# Mutational analysis of a minibinder against an immunity protein 45 domain-containing protein

The target is an immunity protein 45 domain-containing protein from Hyphomicrobiales, possibly a single domain of it. The binding site combines its C-terminal strand with a neighboring surface of strands and loops.

Target sequence: MVRLTETAAEALWVGDILRLPENYDLGPGSPPVDLIVYEPNDAECGLGLLVISGYKAGLIYALLPLPSLLKGTRALDLGWLKDNWDRWFCYEHGDDMRVIDINETLVFAWDKRTIEGKA

Starting 93-residue minibinder: SKHGLSFKVIIYKSTYEHDGVIITVIIDIKNLKDKKIKKFSKVLRLVNPESEQEVKDGLEEVIDEIQEHFEIKGIKEFMLSILLKNTLEVINQ

The two are predicted to dock like this:
Amino acid sequence: MVRLTETAAEALWVGDILRLPENYDLGPGSPPVDLIVYEPNDAECGLGLLVISGYKAGLIYALLPLPSLLKGTRALDLGWLKDNWDRWFCYEHGDDMRVIDINETLVFAWDKRTIEGKA
Amino acid sequence: SKHGLSFKVIIYKSTYEHDGVIITVIIDIKNLKDKKIKKFSKVLRLVNPESEQEVKDGLEEVIDEIQEHFEIKGIKEFMLSILLKNTLEVINQ
Repeated sequence: MVRLTETAAEALWVGDILRLPENYDLGPGSPPVDLIVYEPNDAECGLGLLVISGYKAGLIYALLPLPSLLKGTRALDLGWLKDNWDRWFCYEHGDDMRVIDINETLVFAWDKRTIEGKA
Repeated sequence: SKHGLSFKVIIYKSTYEHDGVIITVIIDIKNLKDKKIKKFSKVLRLVNPESEQEVKDGLEEVIDEIQEHFEIKGIKEFMLSILLKNTLEVINQ
């Protein structure tokens, strides 16, 4: 796994993981939060982020907007993500909004299995 | 038997120092008649990763949701056999 700011990749694809450095609801020292890139199958959205770690696993973190897509694909444009990080990866602290630390955010992929069929 | 559905399933295994093994199952069901897609997901937080029964119980929950949503019967044994086999293989790799 590599830092989001250091990866050579242009995009994250379905199944790729974005690791936030902590659970912002629980504060400093909390475990990292893993988000998986998934396909929401909504023509009005880009890709979504689903929580896959901790007891919030299974909740939708965000449905990203169409401009988040790398042109000509259904992949999350990392250039867009870095440019729009402050808008989409922020949290409340008292009356202020603060930004999740992009420099401590990691990207990687788990092994996956795909099955297709009819019923 | 056919119910006019196609499915695509993605199974992820995540291993965490604190949480152990978490299995994420994402199921896209396409109604072949109207081409609409409904997404179902299940996150399995395995107390015992070696427990086939914990995996089976979790997969049955999502299959029950599919059957309820589409108002169908008779897919449980078929889908469970496919999902359980593949999920256990993912867990053990």

Initially, the binder's first strand and the loop before it form backbone hydrogen bonds along target Arg113 to Ala119. Its second and third strands and second helix add further contacts. All structures and binding outcomes here are computed predictions, not measurements. Each round mutates the current lead, beginning with the starting design, and is judged against it.

## 1. Ile10Leu

Ile10Leu is predicted to weaken binding. Ile10, on the binder's first strand, rests against target Lys112, whereas the variant cannot be placed reliably on the target. Leucine lacks the β-branching that suits a strand, which may explain the loss.

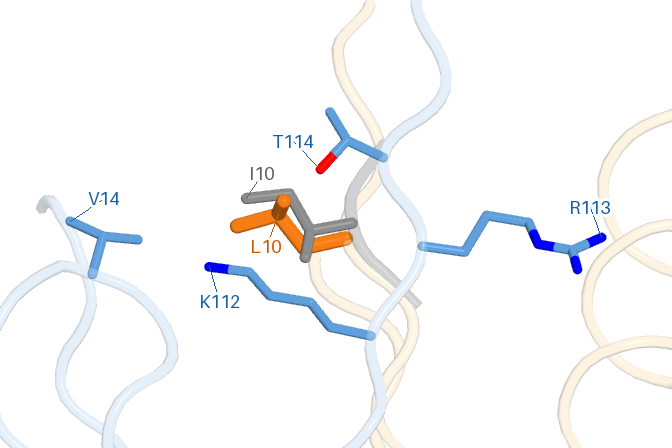
Ile10Leu, with the old side chain in gray, the new one in orange, and target Val14, Lys112, Arg113 and Thr114 in blue. Only one of the repeated predictions is pictured each time, with dashes for its possible hydrogen bonds; the description keeps to bonds found in a majority of the models.

## 2. Ser14Asp

Ser14Asp comes out behind in the prediction. The first-strand serine only grazes target Ile52 and Trp110, and the variant's binding mode is uncertain. A negative charge is plausibly unwelcome beside these hydrophobic side chains.

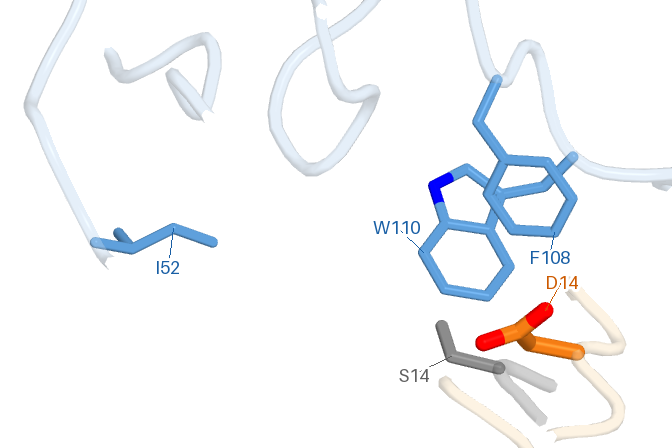
Ser14Asp beside target Ile52, Phe108 and Trp110.

## 3. Tyr12His and Asn86Leu

With Tyr12His and Asn86Leu, predicted affinity is much lower. First-strand Tyr12 hydrogen-bonds to the backbone of target Gly15 and contacts Ile36 and Lys112. Asn86, on the binder's second helix, hydrogen-bonds to target Arg113. The variant yields no dependable complex, and the two effects cannot be separated.

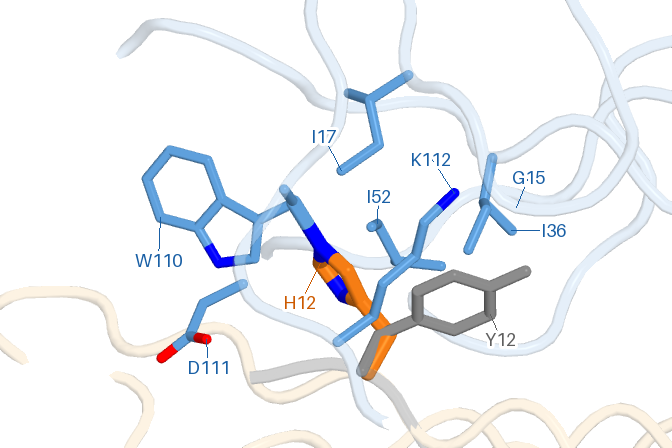
Tyr12His among target Gly15, Ile36, Ile52, Trp110 and Lys112.

## 4. Tyr12Arg

Tyr12Arg is predicted to be deleterious. It exchanges the ring lying against target Gly15, Ile36 and Lys112 for a flexible cation, whose contacts remain unresolved. Lost nonpolar packing and repulsion from Lys112 are both possible causes.

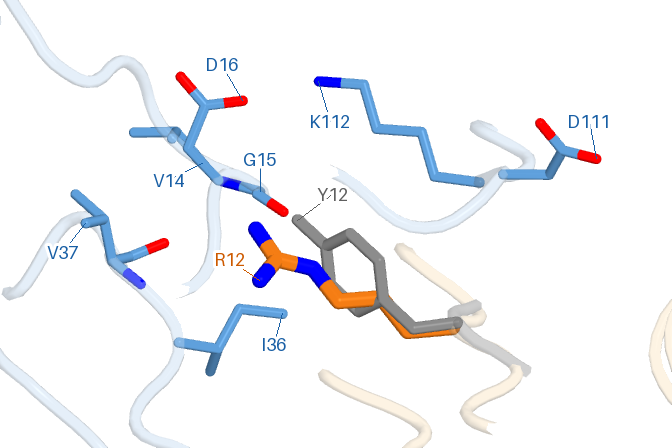
Tyr12Arg overlaid on the earlier pose, near target Gly15, Ile36 and Lys112.

## 5. Arg45Thr

Predicted affinity is lower with Arg45Thr. From the binder's third strand, Arg45 reaches the backbone of target Gly54 to form a hydrogen bond. Threonine is probably too short to do so, although the modeled complex is too uncertain to confirm this.

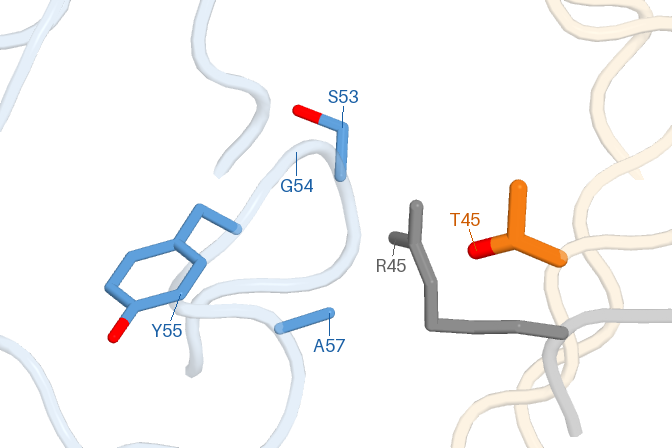
Arg45Thr beside target Ser53, Gly54, Tyr55 and Ala57.

## 6. Phe7Val and Ile75Leu

Together, Phe7Val and Ile75Leu are predicted to be neutral, and they are not retained. On the first strand, Val7 keeps the backbone hydrogen bond to target Gly117 but loses the ring's packing along Glu116 to Lys118. On the second helix, Leu75 brushes target Ala119, where isoleucine has no consistent contact.

Elsewhere, binder His18 and Phe78 gain packing against target Ser30 and Lys118, respectively, while binder Asn86 loses its packing against Arg113. These gains and losses may cancel.

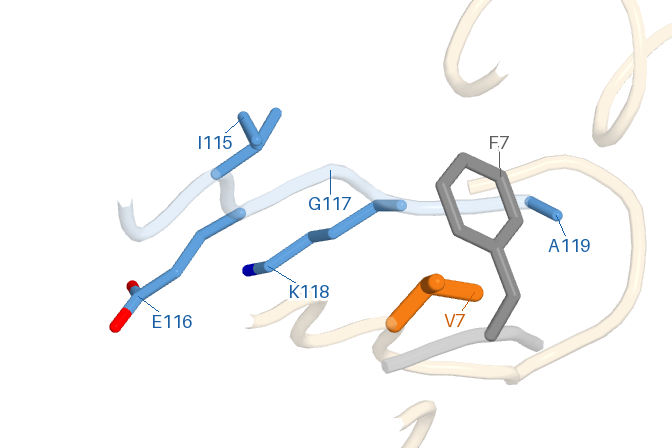
Phe7Val along target Ile115 to Ala119.

## 7. Lys39Arg

The Lys39Arg variant falls behind the current lead in the prediction. Third-strand Lys39 lies against target Tyr38 and Glu39 and hydrogen-bonds to the Glu39 backbone. With arginine, no reliable binding mode emerges. Since the charge is conserved, the bulkier end group may be responsible.

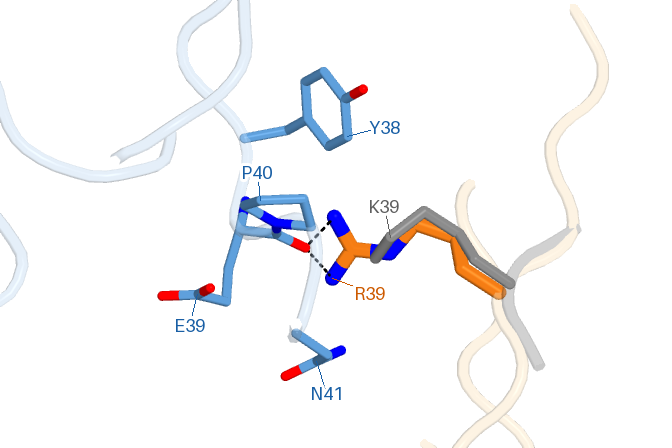
Lys39Arg beside target Tyr38, Glu39, Pro40 and Asn41.

## 8. Ile11Met and Ser14Leu

Combining Ile11Met with Ser14Leu is predicted to weaken binding greatly. Binder Ile11 pairs with the backbone of target Arg113 and contacts Ile115, while binder Ser14 lightly meets Ile52 and Trp110. The variant's placement is unresolved. Either lost β-branching at position 11 or added bulk at 14 could disturb the first strand's fit.

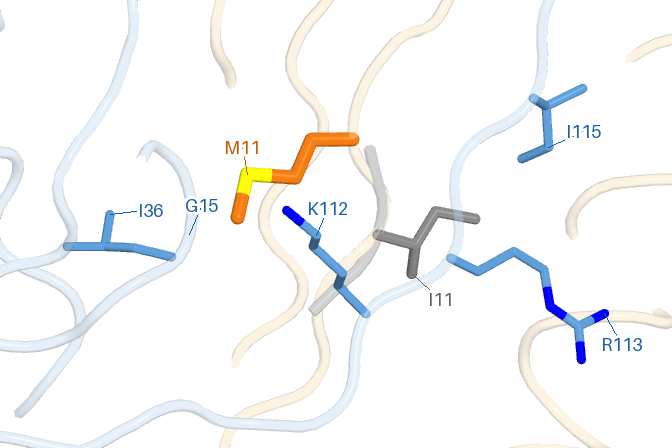
Ile11Met overlaid on the earlier pose, near target Lys112, Arg113 and Ile115.

## 9. Ile37Leu and Lys39Ala

Ile37Leu with Lys39Ala comes out far ahead in the prediction and becomes the current lead. Binder loop residue 37 gives up its contact with target Asn41. Ala39 now sits against Asn41, abandoning the lysine's contacts with target Tyr38 and Glu39.

The changes extend across the interface. Binder Leu5, Ile11 and Asp28 gain packing against target Ala119, Arg113 and Glu39, respectively, and binder Arg45 loses its hydrogen bond to Gly54. A small residue at 39 may let the sheet settle into a better position, consistent with the arginine result, but neither mutation is tested alone.

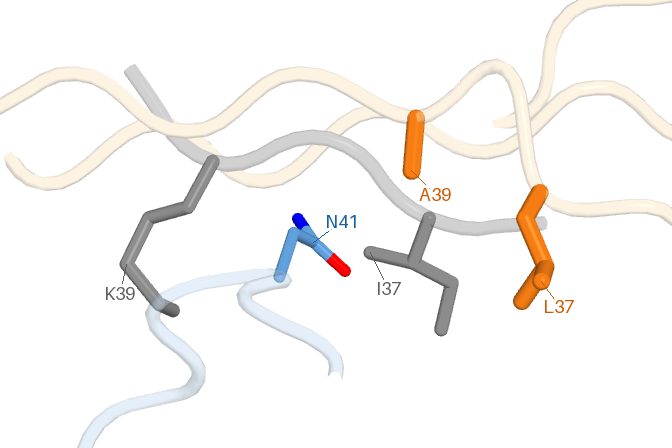
Lys39Ala and Ile37Leu near target Asn41, with the old binder overlaid on the new pose.

## 10. Ile29Lys and Glu89Met

The pair Ile29Lys and Glu89Met is predicted to be strongly deleterious. Second-strand Ile29 scarcely reaches target Asn41, but Glu89, on the second helix, forms a salt bridge with target Arg113 that methionine cannot make. That loss is a plausible cause, though no trustworthy complex is obtained and the new lysine may also contribute.

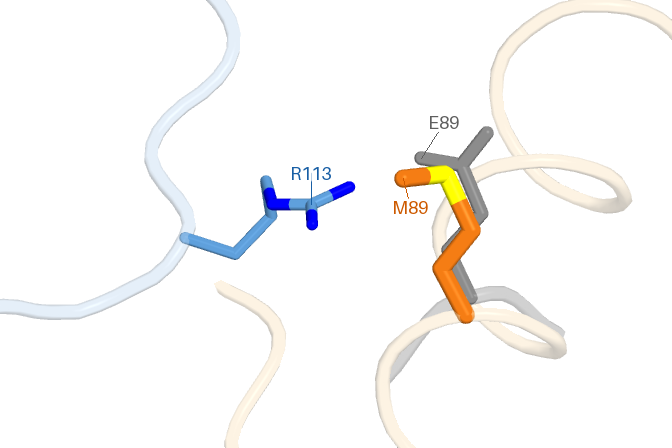
Glu89Met overlaid on the earlier pose, beside target Arg113.

## 11. Tyr12Ile and Thr24Lys

Predicted affinity is far lower with Tyr12Ile and Thr24Lys. In the current lead, Tyr12 now contacts target Ile52, and second-strand Thr24 lies against target Gly58. The variant cannot be positioned with confidence. A long, charged lysine may fit poorly against that loop, but this round alone cannot identify the cause.

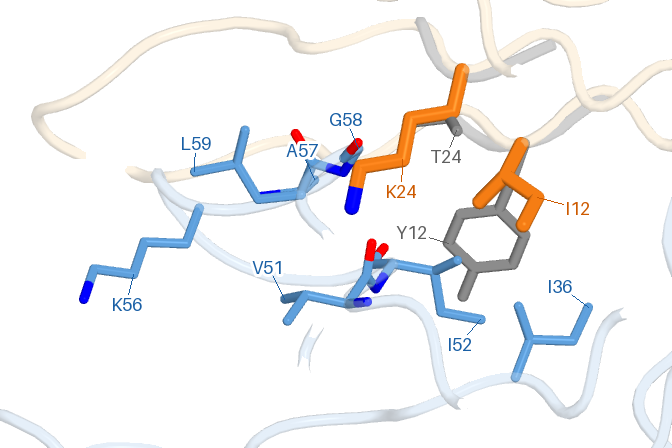
Tyr12Ile and Thr24Lys overlaid on the earlier pose, near target Ile36, Ile52 and Gly58.

## 12. Gly4Ser and Arg45Gly

Gly4Ser plus Arg45Gly is predicted to weaken binding. Binder loop residue 4 keeps its backbone hydrogen bond with target Ala119. Arg45 in the current lead hydrogen-bonds to the backbone of target Tyr55 and Ala57 and lies across Gly58 and Leu59, and glycine retains none of this. Binder Asp28 also loses its packing against Glu39. Removing the arginine is the likelier cause, in line with round 5.

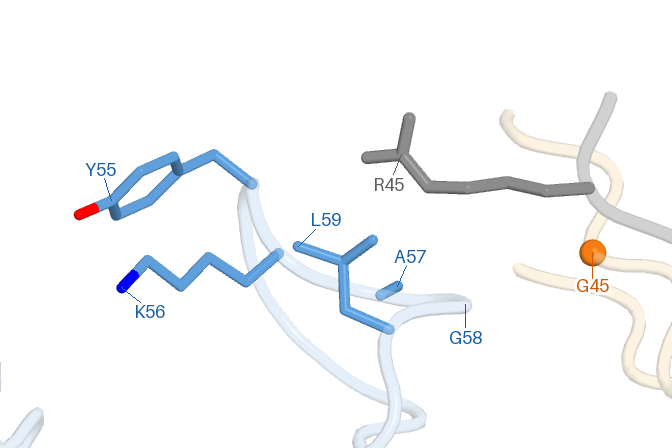
Arg45Gly beside target Tyr55 to Leu59.

## 13. Phe7Tyr and Val21Ile

Phe7Tyr with Val21Ile is predicted to be beneficial, and both mutations are carried forward. Tyr7 preserves the phenylalanine's packing and backbone hydrogen bond and additionally reaches target Ile115 and Ala119, although binder Leu5 stops packing against Ala119. Second-strand residue 21 makes no persistent target contact in either form. The tyrosine's broader coverage probably explains the gain, but an indirect effect of Ile21 remains possible.

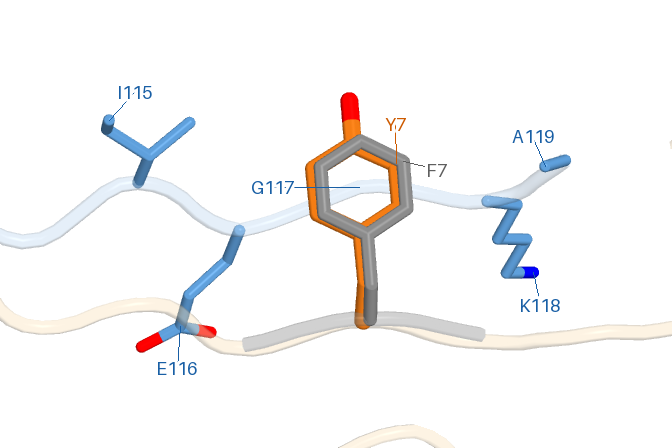
Phe7Tyr along target Ile115 to Ala119.

## 14. Ser14Phe and Ile22Tyr

The variant carrying Ser14Phe and Ile22Tyr comes out far behind in the prediction. In the current lead, Ser14 touches target Ser53 and hydrogen-bonds to the Gly54 backbone, while second-strand Ile22 rests on target Tyr55 and Ala57. Two added rings may crowd this loop, though the variant's arrangement is undetermined.

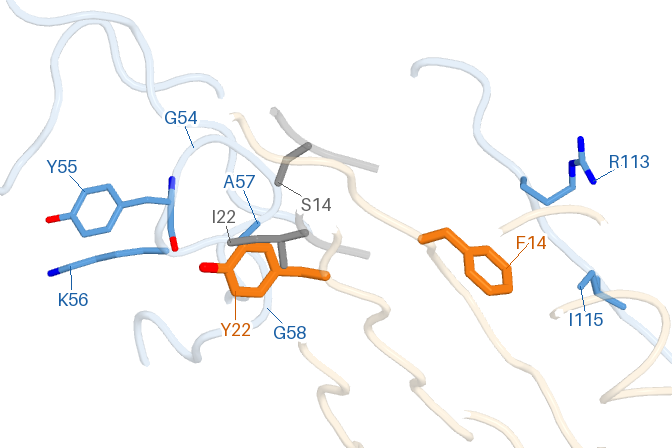
Ser14Phe and Ile22Tyr overlaid on the earlier pose, near target Gly54 to Gly58.

## 15. Phe78Met

Phe78Met sharply lowers predicted affinity. This second-helix phenylalanine only skims target Lys118 and Ala119, and methionine still skims Ala119, so local contacts do not explain the size of the effect.

Farther away, binder Ile11 loses its backbone hydrogen bond with target Arg113, and Tyr7 its packing against Ile115. Binder Ile10 moves from target Lys112 to Trp110, and binder Ser41 gains a hydrogen bond to target Asn41. The ring may therefore support the strand pairing indirectly.

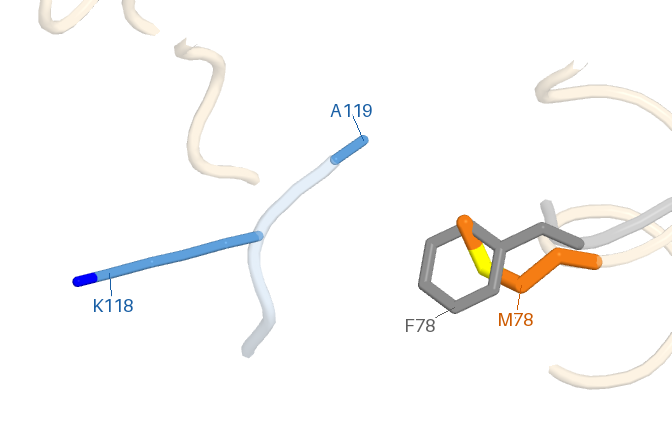
Phe78Met beside target Lys118 and Ala119.

## 16. Tyr12Ile

Tyr12Ile alone is predicted to strengthen binding greatly and joins the current lead. Where tyrosine contacts only target Ile52, isoleucine engages Ile36, Ile52 and Trp110, suggesting that a compact branched side chain better fits this hydrophobic patch. Binder Ile10 shifts from target Lys112 to Trp110, and binder Ser14 and Asn86 gain hydrogen bonds to Ile52 and Arg113, respectively.

This result points to Thr24Lys as the liability in round 11, although that variant also lacks Phe7Tyr and Val21Ile.

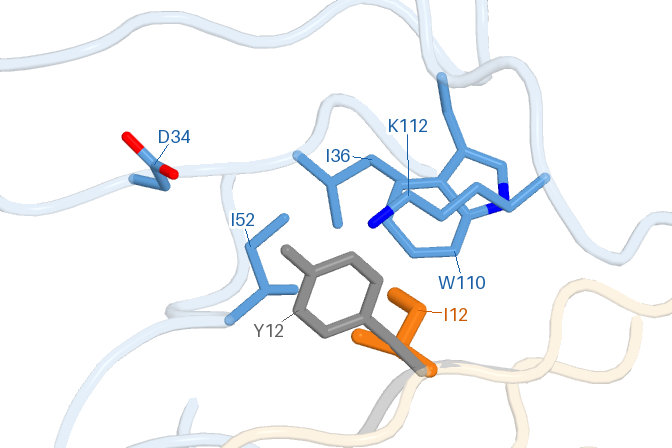
Tyr12Ile among target Ile36, Ile52, Trp110 and Lys112.

## 17. Ile11Trp

Ile11Trp is predicted to be highly deleterious. Binder Ile11 pairs with the backbone of target Arg113 and fits against Arg113 and Ile115. The variant has no well-defined bound position, perhaps because the large indole obstructs strand pairing.

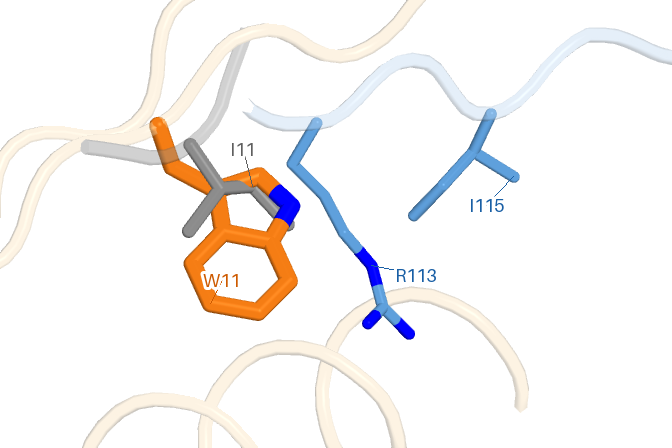
Ile11Trp beside target Arg113 and Ile115.

## Final design

The best design comes from round 16 and carries Phe7Tyr, Tyr12Ile, Val21Ile, Ile37Leu and Lys39Ala. Its interface is modeled with confidence, and its predicted affinity is far higher than the starting design's.

Final sequence: SKHGLSYKVIIIKSTYEHDGIIITVIIDIKNLKDKKLKAFSKVLRLVNPESEQEVKDGLEEVIDEIQEHFEIKGIKEFMLSILLKNTLEVINQ

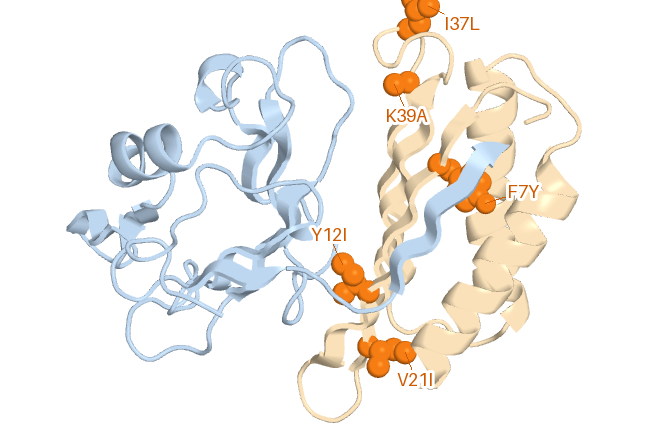
The final complex, with the target in pale blue, the binder in pale orange and the mutated side chains as orange spheres.

## What the target wants from a binder

The predictions favor a binder strand paired with target Arg113 to Ala119. Along it, they favor tyrosine at position 7, though valine is tolerated in one pairing, and β-branched isoleucine at 10 and 11. The clearest single gain is isoleucine at 12, facing target Ile36, Ile52 and Trp110.

Against the target loop from Ile52 to Leu59, the preferred binder residues are small Ser14 and Thr24, aliphatic Ile22, and Arg45 for reaching backbone carbonyls. Alanine at 39, introduced with Leu37, suits the surface at target Asn41. On the binder's second helix, the models favor keeping Phe78, along with Asn86 and Glu89 as polar partners for target Arg113.

The predictions disfavor aspartate at 14, arginine at 12 or 39, tryptophan at 11 and a short side chain at 45. Paired mutations also argue, less directly, against bulky residues at 14 and 22 and lysine at 24.